# Designing a helical minibinder against a bacterial cupin

An arginine on a loop of the target, a bacterial cupin, offers a binder both a positive charge to pair with and a long aliphatic stem to lean on. The starting design is a 68-residue minibinder that faces this loop with two helices.

Target sequence: MDNRSHREFHPVDPDDGWQVPSGYPDGIQQKVLAGGLDEGGRRGLRTRLLRFDPGSFTTRPFVHDYWEEVVLVSGDLEVGGQPFTPLTYACRPPGVAHGPFRSVGGCVLFEVHYFGPGEGDPA

Starting binder: QSRRERLEEEESRISRELLRLFYEELKYRREAKRNGSEDAAKAAAEIEAKLAQLDKRMREVIRQLMAL

Folding the sequences together gives this model.
Amino acid sequence: MDNRSHREFHPVDPDDGWQVPSGYPDGIQQKVLAGGLDEGGRRGLRTRLLRFDPGSFTTRPFVHDYWEEVVLVSGDLEVGGQPFTPLTYACRPPGVAHGPFRSVGGCVLFEVHYFGPGEGDPA
Amino acid sequence: QSRRERLEEEESRISRELLRLFYEELKYRREAKRNGSEDAAKAAAEIEAKLAQLDKRMREVIRQLMAL
């Protein structure tokens, strides 16, 4: 079910709904706030929090076929060897590699993922 | 040369190798998807094996750096 109906201000439960995304190490978890992606069908809109536990990292960059907009909301994040602190924003078109990531103190990212108009069509 | 400096040099070296192989694998994966090349798919798989070994080395180096 596509959970993008109107939801007014409501508390985000700090304890429930965290899961390690496929391909991520155990110390990095997502909490989906709205929607979801069908990557095979190249459809959807996902809004999530991504949380790094202190000391979490990835060894490689990521690359994906959806757009990603992200804000570093709290904590610290090193991306490709460069440190960042809140508030920091990135917009990544499809196919742009990003990372690797490391967080010494832990961090929270707010992320929106989507495919553009017609991106489900053959090239 | 301090232990931190040695670990930072090792991290830098492994990072460069990981990035080079990551982009090389991505190139072959895209080629295999675009034209069905079995040679490209095999090359991507061979590179993935090397990346997995480098992942292990990198995790250990970063773990030691974060413990200092």

Nothing here is measured: the structures are predicted, and every statement about binding is inferred from them. Each candidate is built from and compared with the reference, the best design up to that point.

## 1. Methionine in place of Phe22

The binder's Phe22, on helix 1, rests against the target's Pro61, Val63 and Ala97. With methionine there, predicted binding weakens sharply. Met22 touches the target from Arg60 through Val63 but misses Ala97, and the binder's Leu26 leaves Val63. A flexible chain probably fills this patch less well than a flat ring.

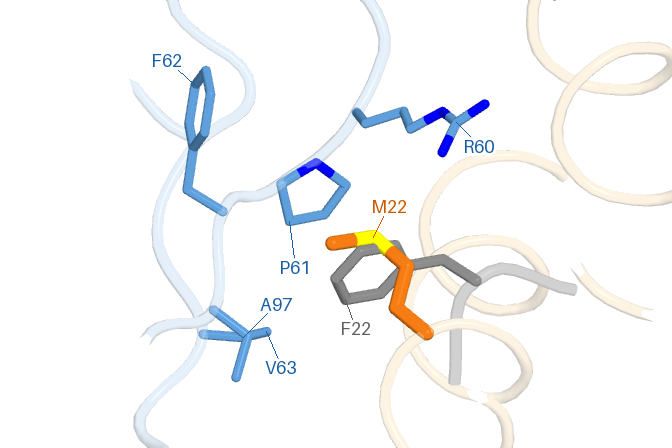
Methionine (orange) in place of the binder's Phe22 (gray), with the target's Arg60 to Val63 and Ala97 in blue. Throughout, dashed lines are the polar contacts of just the one model drawn; the description keeps to bonds found in a majority of the models.

## 2. Aspartate in place of Leu51, threonine in place of Arg59

On binder helix 2, Leu51 lies against the target's Arg60, and Arg59 against the target's Phe57 and Thr59. This pair of substitutions is expected to lower affinity greatly. The threonine keeps only Phe57. Asp51 forms a salt bridge with Arg60, but the binder's Glu48 loses its own, so the new charge may merely displace an existing partner.

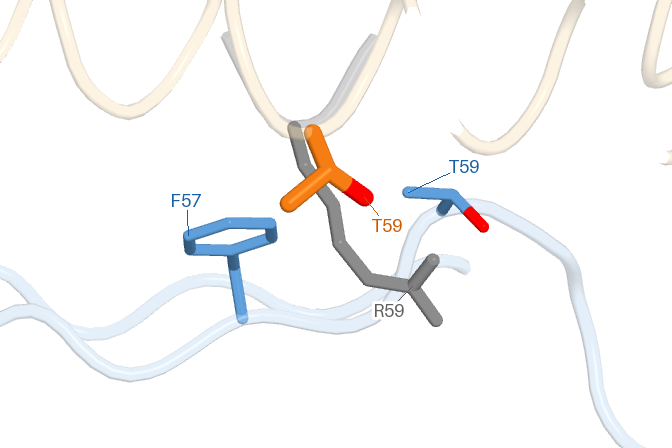
Threonine in place of the binder's Arg59, with the target's Phe57 and Thr59.

## 3. Tryptophan in place of Glu11, tyrosine in place of Phe22

The binder's Glu11 pairs with the target's Arg102 and sits near the target's like-charged Glu78, while binder Phe22 covers Pro61, Val63 and Ala97. The variant is predicted to lose much of its affinity. It cannot be placed reliably on the target, so contacts offer no explanation and neither substitution can be singled out.

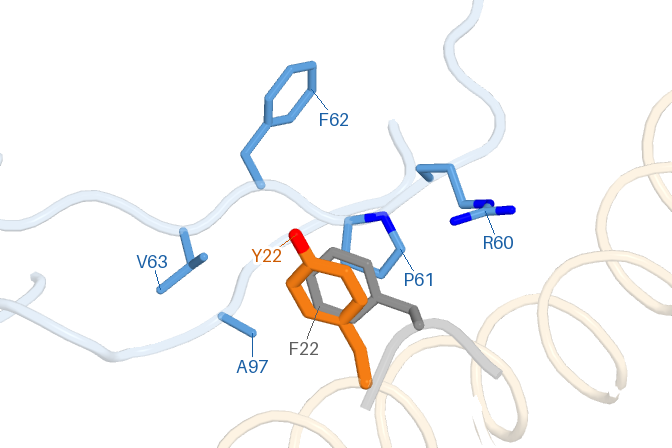
Tyrosine in place of the binder's Phe22, with the target's Arg60 to Val63 and Ala97.

## 4. Tyrosine in place of Phe22, glycine in place of Ala52

The binder's Phe22 sits on its nonpolar patch, and its Ala52 only grazes the target's Arg60. With tyrosine and glycine, modelled binding weakens. Tyr22 keeps the target's Pro61 and Val63 but loses Ala97, as does the binder's Tyr23; Gly52 remains peripheral. The hydroxyl may fit poorly, or glycine may loosen helix 2.

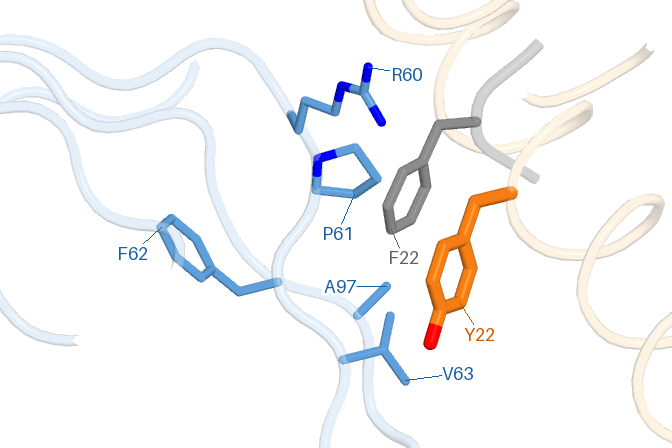
Tyrosine in place of the binder's Phe22, near the target's Pro61, Val63 and Ala97.

## 5. Tryptophan in place of Leu51, threonine in place of Ile62

The binder's Leu51 touches the target's Arg60, and its Ile62 spans the target's Phe57 and Arg102. Together the substitutions are expected to lower affinity. Trp51 reaches the target's Thr59 as well as Arg60, whose salt bridge passes from binder Glu48 to Glu25. Thr62 retains only Phe57. Crowding by the indole or thinner packing by threonine could be responsible.

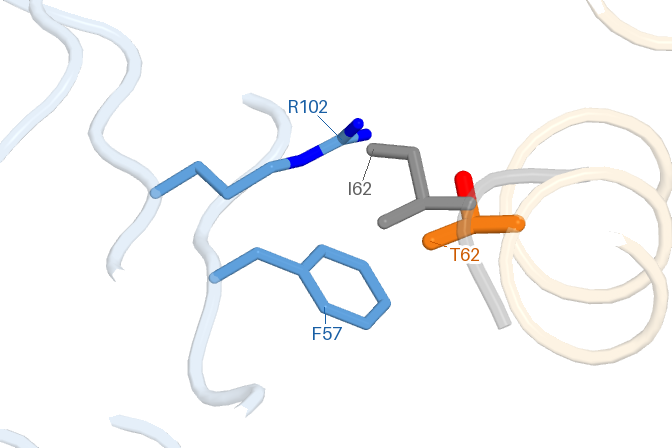
Threonine in place of the binder's Ile62, with the target's Phe57 and Arg102.

## 6. Tyrosine in place of Phe22, histidine in place of Tyr23

These neighboring binder rings both meet the target's Ala97, and Phe22 also covers Pro61 and Val63. The variant is predicted to lose affinity. Tyr22 holds only Val63 and His23 makes no lasting contact, although the binder's Leu19 picks up Ala97. The more polar pair probably suits this nonpolar surface less well.

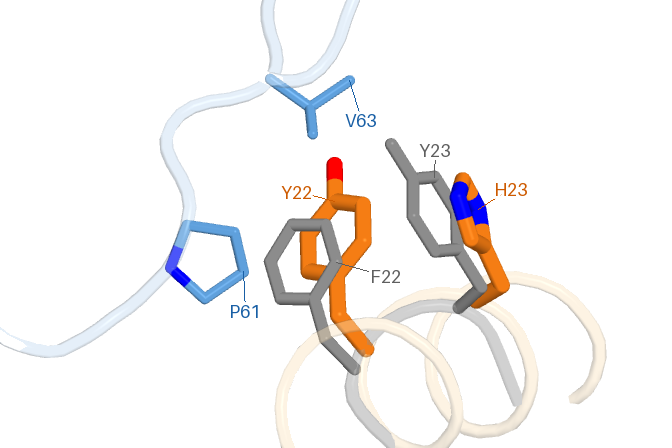
Tyrosine and histidine in place of binder Phe22 and Tyr23, with the old binder laid onto the new pose beside the target's Pro61 and Val63.

## 7. Leucine in place of Phe22

The binder's Phe22 bridges the target's Pro61, Val63 and Ala97. With leucine, computed binding weakens greatly. Leu22 reaches only Pro61. Since methionine also fares badly, hydrophobicity alone seems insufficient, and the ring's breadth probably matters.

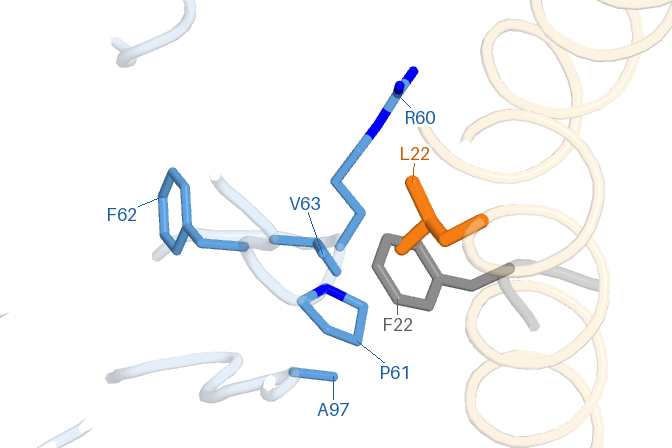
Leucine in place of the binder's Phe22, with the target's Arg60 to Val63 and Ala97.

## 8. Glutamate in place of Asp55

The binder's Asp55, on helix 2, nestles against the target's Thr59 and Arg60, making a hydrogen bond to the first and a salt bridge to the second. Glutamate is expected to lower affinity sharply. No dependable pose emerges. The charge is unchanged, so the extra methylene plausibly carries the carboxylate beyond where it can serve both partners.

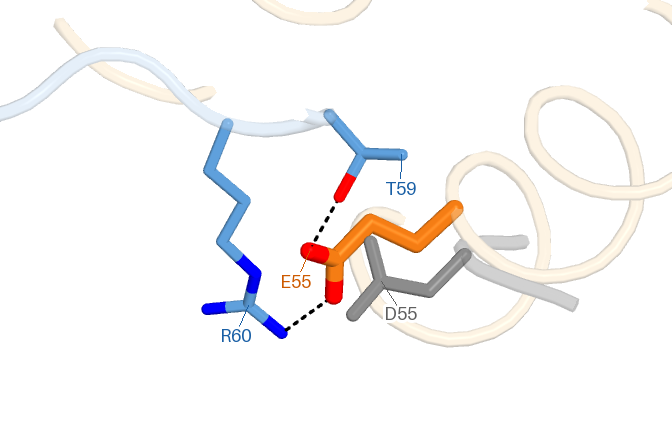
Glutamate in place of the binder's Asp55, with the target's Thr59 and Arg60.

## 9. Threonine in place of Arg59

The binder's Arg59 lies across the target's Phe57 and Thr59. The threonine variant is predicted to gain affinity and becomes the reference. The threonine touches only Phe57, which the binder's Arg63 and Met66 now also reach. A shorter side chain may let helix 2 settle around that ring. The result also points to Asp51 as the liability in candidate 2.

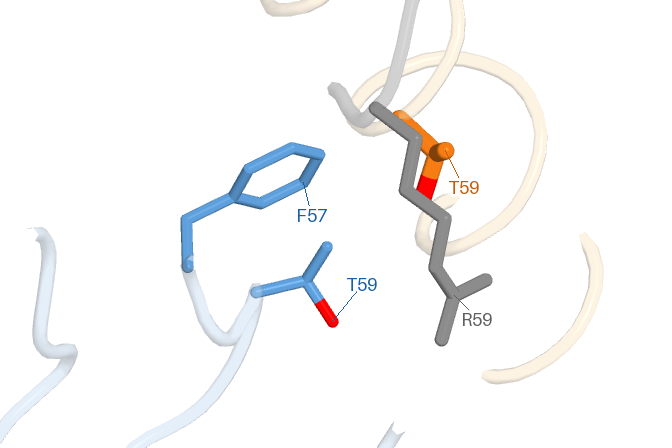
Threonine in place of the binder's Arg59, beside the target's Phe57 and Thr59.

## 10. Tyrosine in place of Asp55

The binder's Asp55 still bonds to the target's Thr59 and pairs with Arg60. With tyrosine, predicted binding weakens sharply. The pose shifts, with Tyr55 lying along the target's Thr59, Arg60 and Pro61 and hydrogen bonding to Arg60. That broader contact apparently cannot replace a compact, well-placed carboxylate.

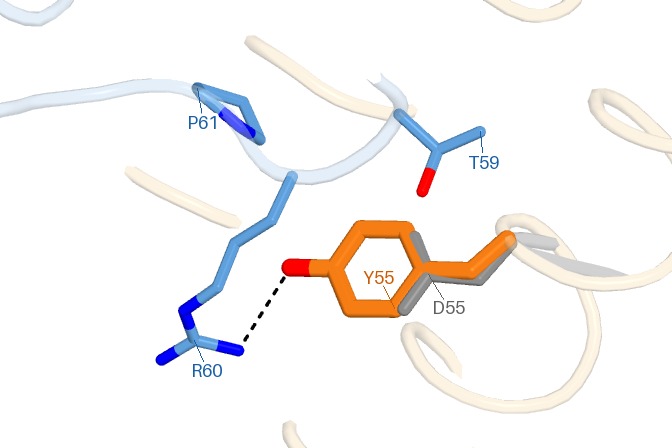
Tyrosine in place of binder Asp55, with the old binder laid onto the new pose beside the target's Thr59, Arg60 and Pro61.

## 11. Phenylalanine in place of Glu48, glycine in place of Ala52

The binder's Glu48 forms a salt bridge with the target's Arg60, which binder Ala52 just brushes. These substitutions are expected to lower affinity greatly. Both new residues merely skim Arg60, and the binder's Arg63 leaves the target's Phe57. The lost charge pair and a more flexible helix are both plausible causes.

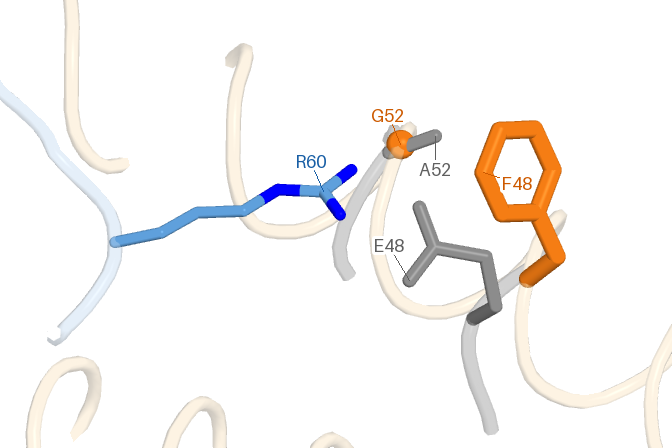
Phenylalanine and glycine in place of binder Glu48 and Ala52, with the target's Arg60.

## 12. Serine in place of Leu26

The binder's Leu26, a turn beyond Phe22, rests on the target's Val63. The serine variant is predicted to lose much of its affinity. Ser26 makes no lasting contact, the pose shifts, and the binder's Phe22 and Tyr23 both leave the target's Ala97. Leucine's nonpolar bulk probably helps seat helix 1.

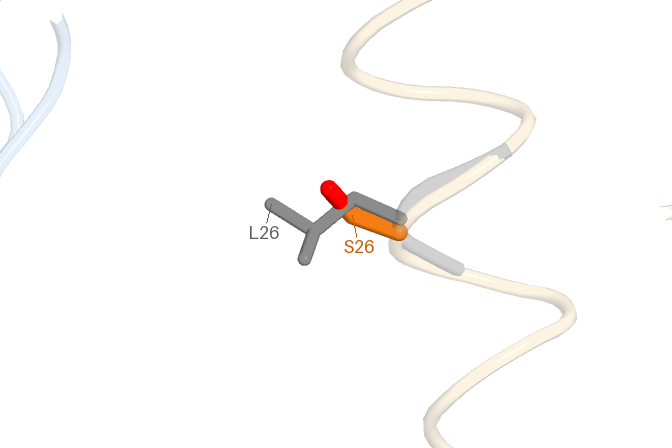
Serine in place of binder Leu26, with the old binder laid onto the new pose and no target residue close enough to draw.

## 13. Lysine in place of Leu18

The binder's Leu18, on helix 1, touches the target's Thr59. With lysine, modelled binding weakens greatly. The complex has no trustworthy pose to inspect, but a positive charge so near the target's Arg60 is likely unwelcome.

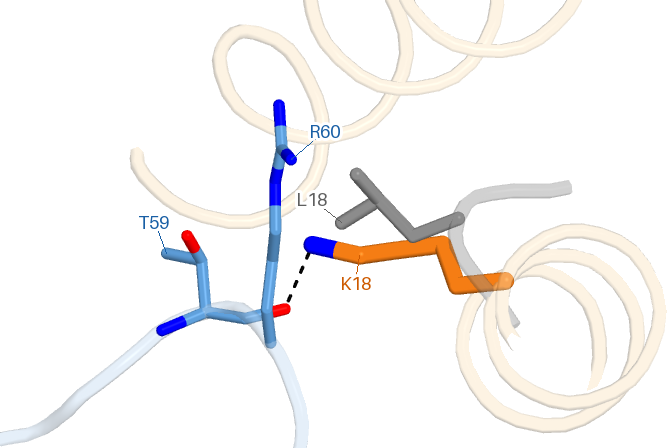
Lysine in place of the binder's Leu18, with the target's Thr59 and Arg60.

## 14. Leucine in place of Phe22, isoleucine in place of Leu26

In this reference, binder Phe22 touches the target's Arg60, Pro61, Val63 and Ala97, and binder Leu26 touches Val63. The substitutions are expected to lower affinity sharply. Ile26 keeps Val63, but Leu22 again reaches only Pro61. Candidate 7 suggests that losing the ring is enough to account for this.

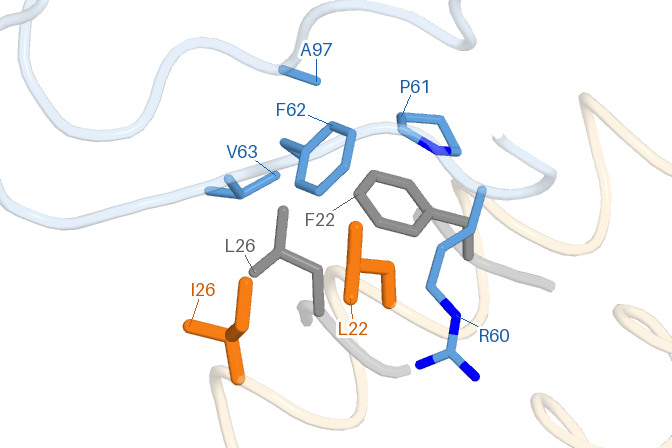
Leucine and isoleucine in place of binder Phe22 and Leu26, with the target's Arg60 to Val63 and Ala97.

## 15. Tyrosine in place of Phe22, aspartate in place of Tyr23

The binder's Phe22 and Tyr23 share the target's Ala97, with Phe22 extending over Arg60, Pro61 and Val63. The variant is predicted to lose a great deal of affinity. The pose shifts, leaving Tyr22 on Val63 alone and Asp23 without a stable partner. Both substitutions add polarity where the surface seems to offer little in return.

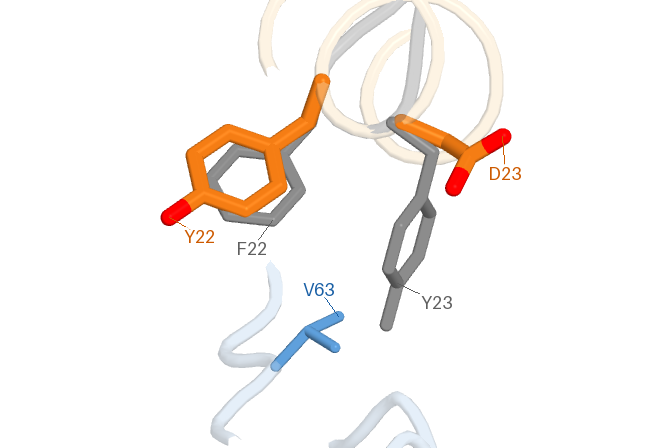
Tyrosine and aspartate in place of binder Phe22 and Tyr23, with the old binder laid onto the new pose beside the target's Val63.

## 16. Isoleucine in place of Leu18, glutamine in place of Ala52

The binder's Leu18 meets the target's Thr59, and its Ala52 lies at the fringe of the target's Arg60. With both substitutions, predicted binding improves, and this candidate becomes the reference. Ile18 touches both Thr59 and Arg60, while Gln52 stays peripheral. The binder's Lys33 also moves away from the target's like-charged Arg42. Isoleucine's branching may fit the loop better, though neither substitution is tested alone.

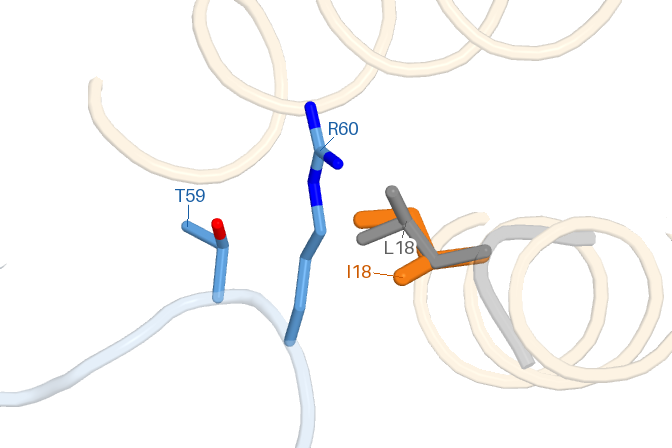
Isoleucine in place of the binder's Leu18, with the target's Thr59 and Arg60.

## 17. Isoleucine in place of Phe22, phenylalanine in place of Tyr23

Binder Phe22 covers the target's Pro61, Val63 and Ala97, and binder Tyr23 touches Ala97. These substitutions are expected to lower affinity. Ile22 meets Arg60 and Pro61, while Phe23 covers Val63 and Ala97. The binder's Arg30 trades a hydrogen bond to the target's Gly95 backbone for a salt bridge with the target's Asp65. Two side chains sharing the patch apparently do not match one ring spanning it.

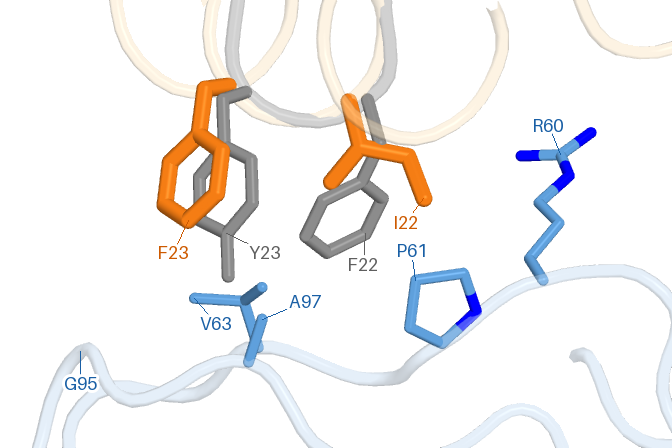
Isoleucine and phenylalanine in place of binder Phe22 and Tyr23, with the old binder laid onto the new pose beside the target's Arg60, Pro61, Val63, Gly95 and Ala97.

## 18. Aspartate in place of Leu26

The binder's Leu26 now only grazes the target's Val63. The aspartate variant is predicted to lose much of its affinity. Asp26 finds no lasting partner, and the binder's Ile18 leaves the target's Thr59. The small contact changes hardly explain the drop; as with serine, a short polar residue may support helix 1 poorly.

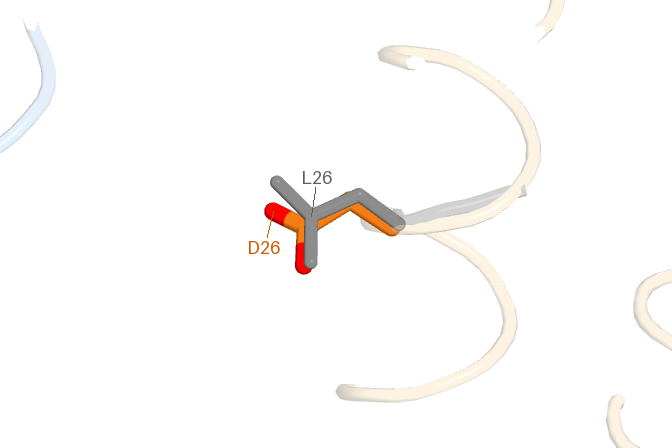
Aspartate in place of binder Leu26, with the old binder laid onto the new pose and no target residue close enough to draw.

## 19. Lysine in place of Arg3, aspartate in place of Glu11

The binder's Arg3 has no regular contact with the target, while its Glu11 pairs with the target's Arg102. With both substitutions, computed binding improves, making this the reference. Lys3 stays clear of the target and Asp11 keeps the salt bridge. The contacts do not explain the gain or assign it to either substitution.

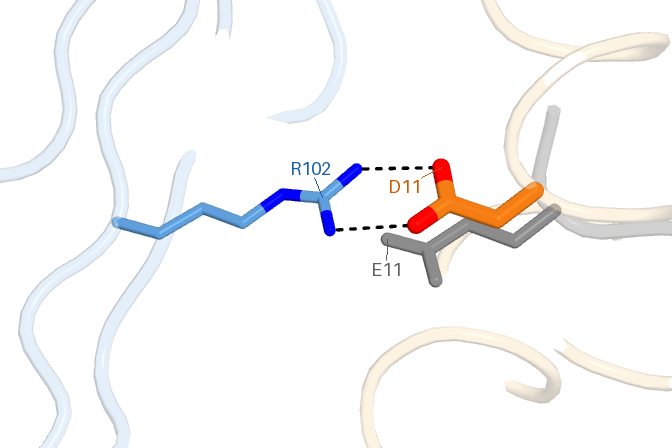
Aspartate in place of the binder's Glu11, with the target's Arg102.

## The best design

Candidate 19 is the best overall, with a confidently modelled interface and predicted binding far better than the start. It carries Lys3, Asp11, Ile18, Gln52 and Thr59.

Final binder: QSKRERLEEEDSRISREILRLFYEELKYRREAKRNGSEDAAKAAAEIEAKLQQLDKRMTEVIRQLMAL

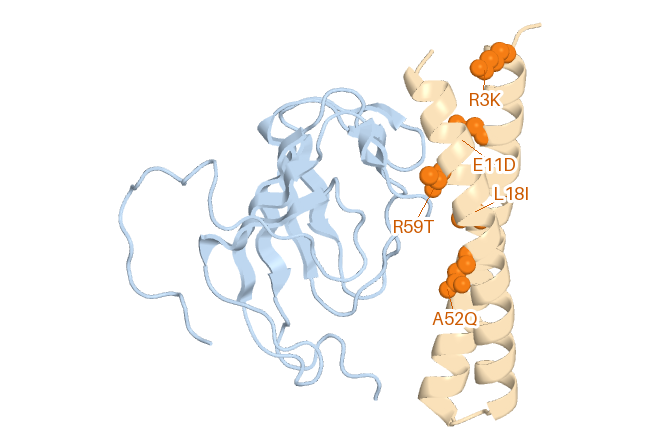
The final complex, with the target in pale blue, the binder in pale orange and side chains that differ from the start as orange spheres.

## What the target wants

Around the target's Thr59 and Arg60, the predictions favor aspartate at binder position 55, supported by Glu48 and by nonpolar Ile18 and Leu51. They disfavor a longer or aromatic residue at 55, an added acid at 51 and lysine at 18.

Over the target's Pro61, Val63 and Ala97, they favor phenylalanine at binder position 22, flanked by Tyr23 and Leu26. Every candidate that replaces Phe22 fares worse, as do those with a short polar residue at 26.

At the target's Phe57, they favor compact threonine over arginine at binder position 59, with Ile62, Arg63 and Met66 gathered around the ring. The best design also keeps an acid at binder position 11 opposite the target's Arg102. Throughout, the predictions favor exact side-chain shape and reach over added bulk or charge.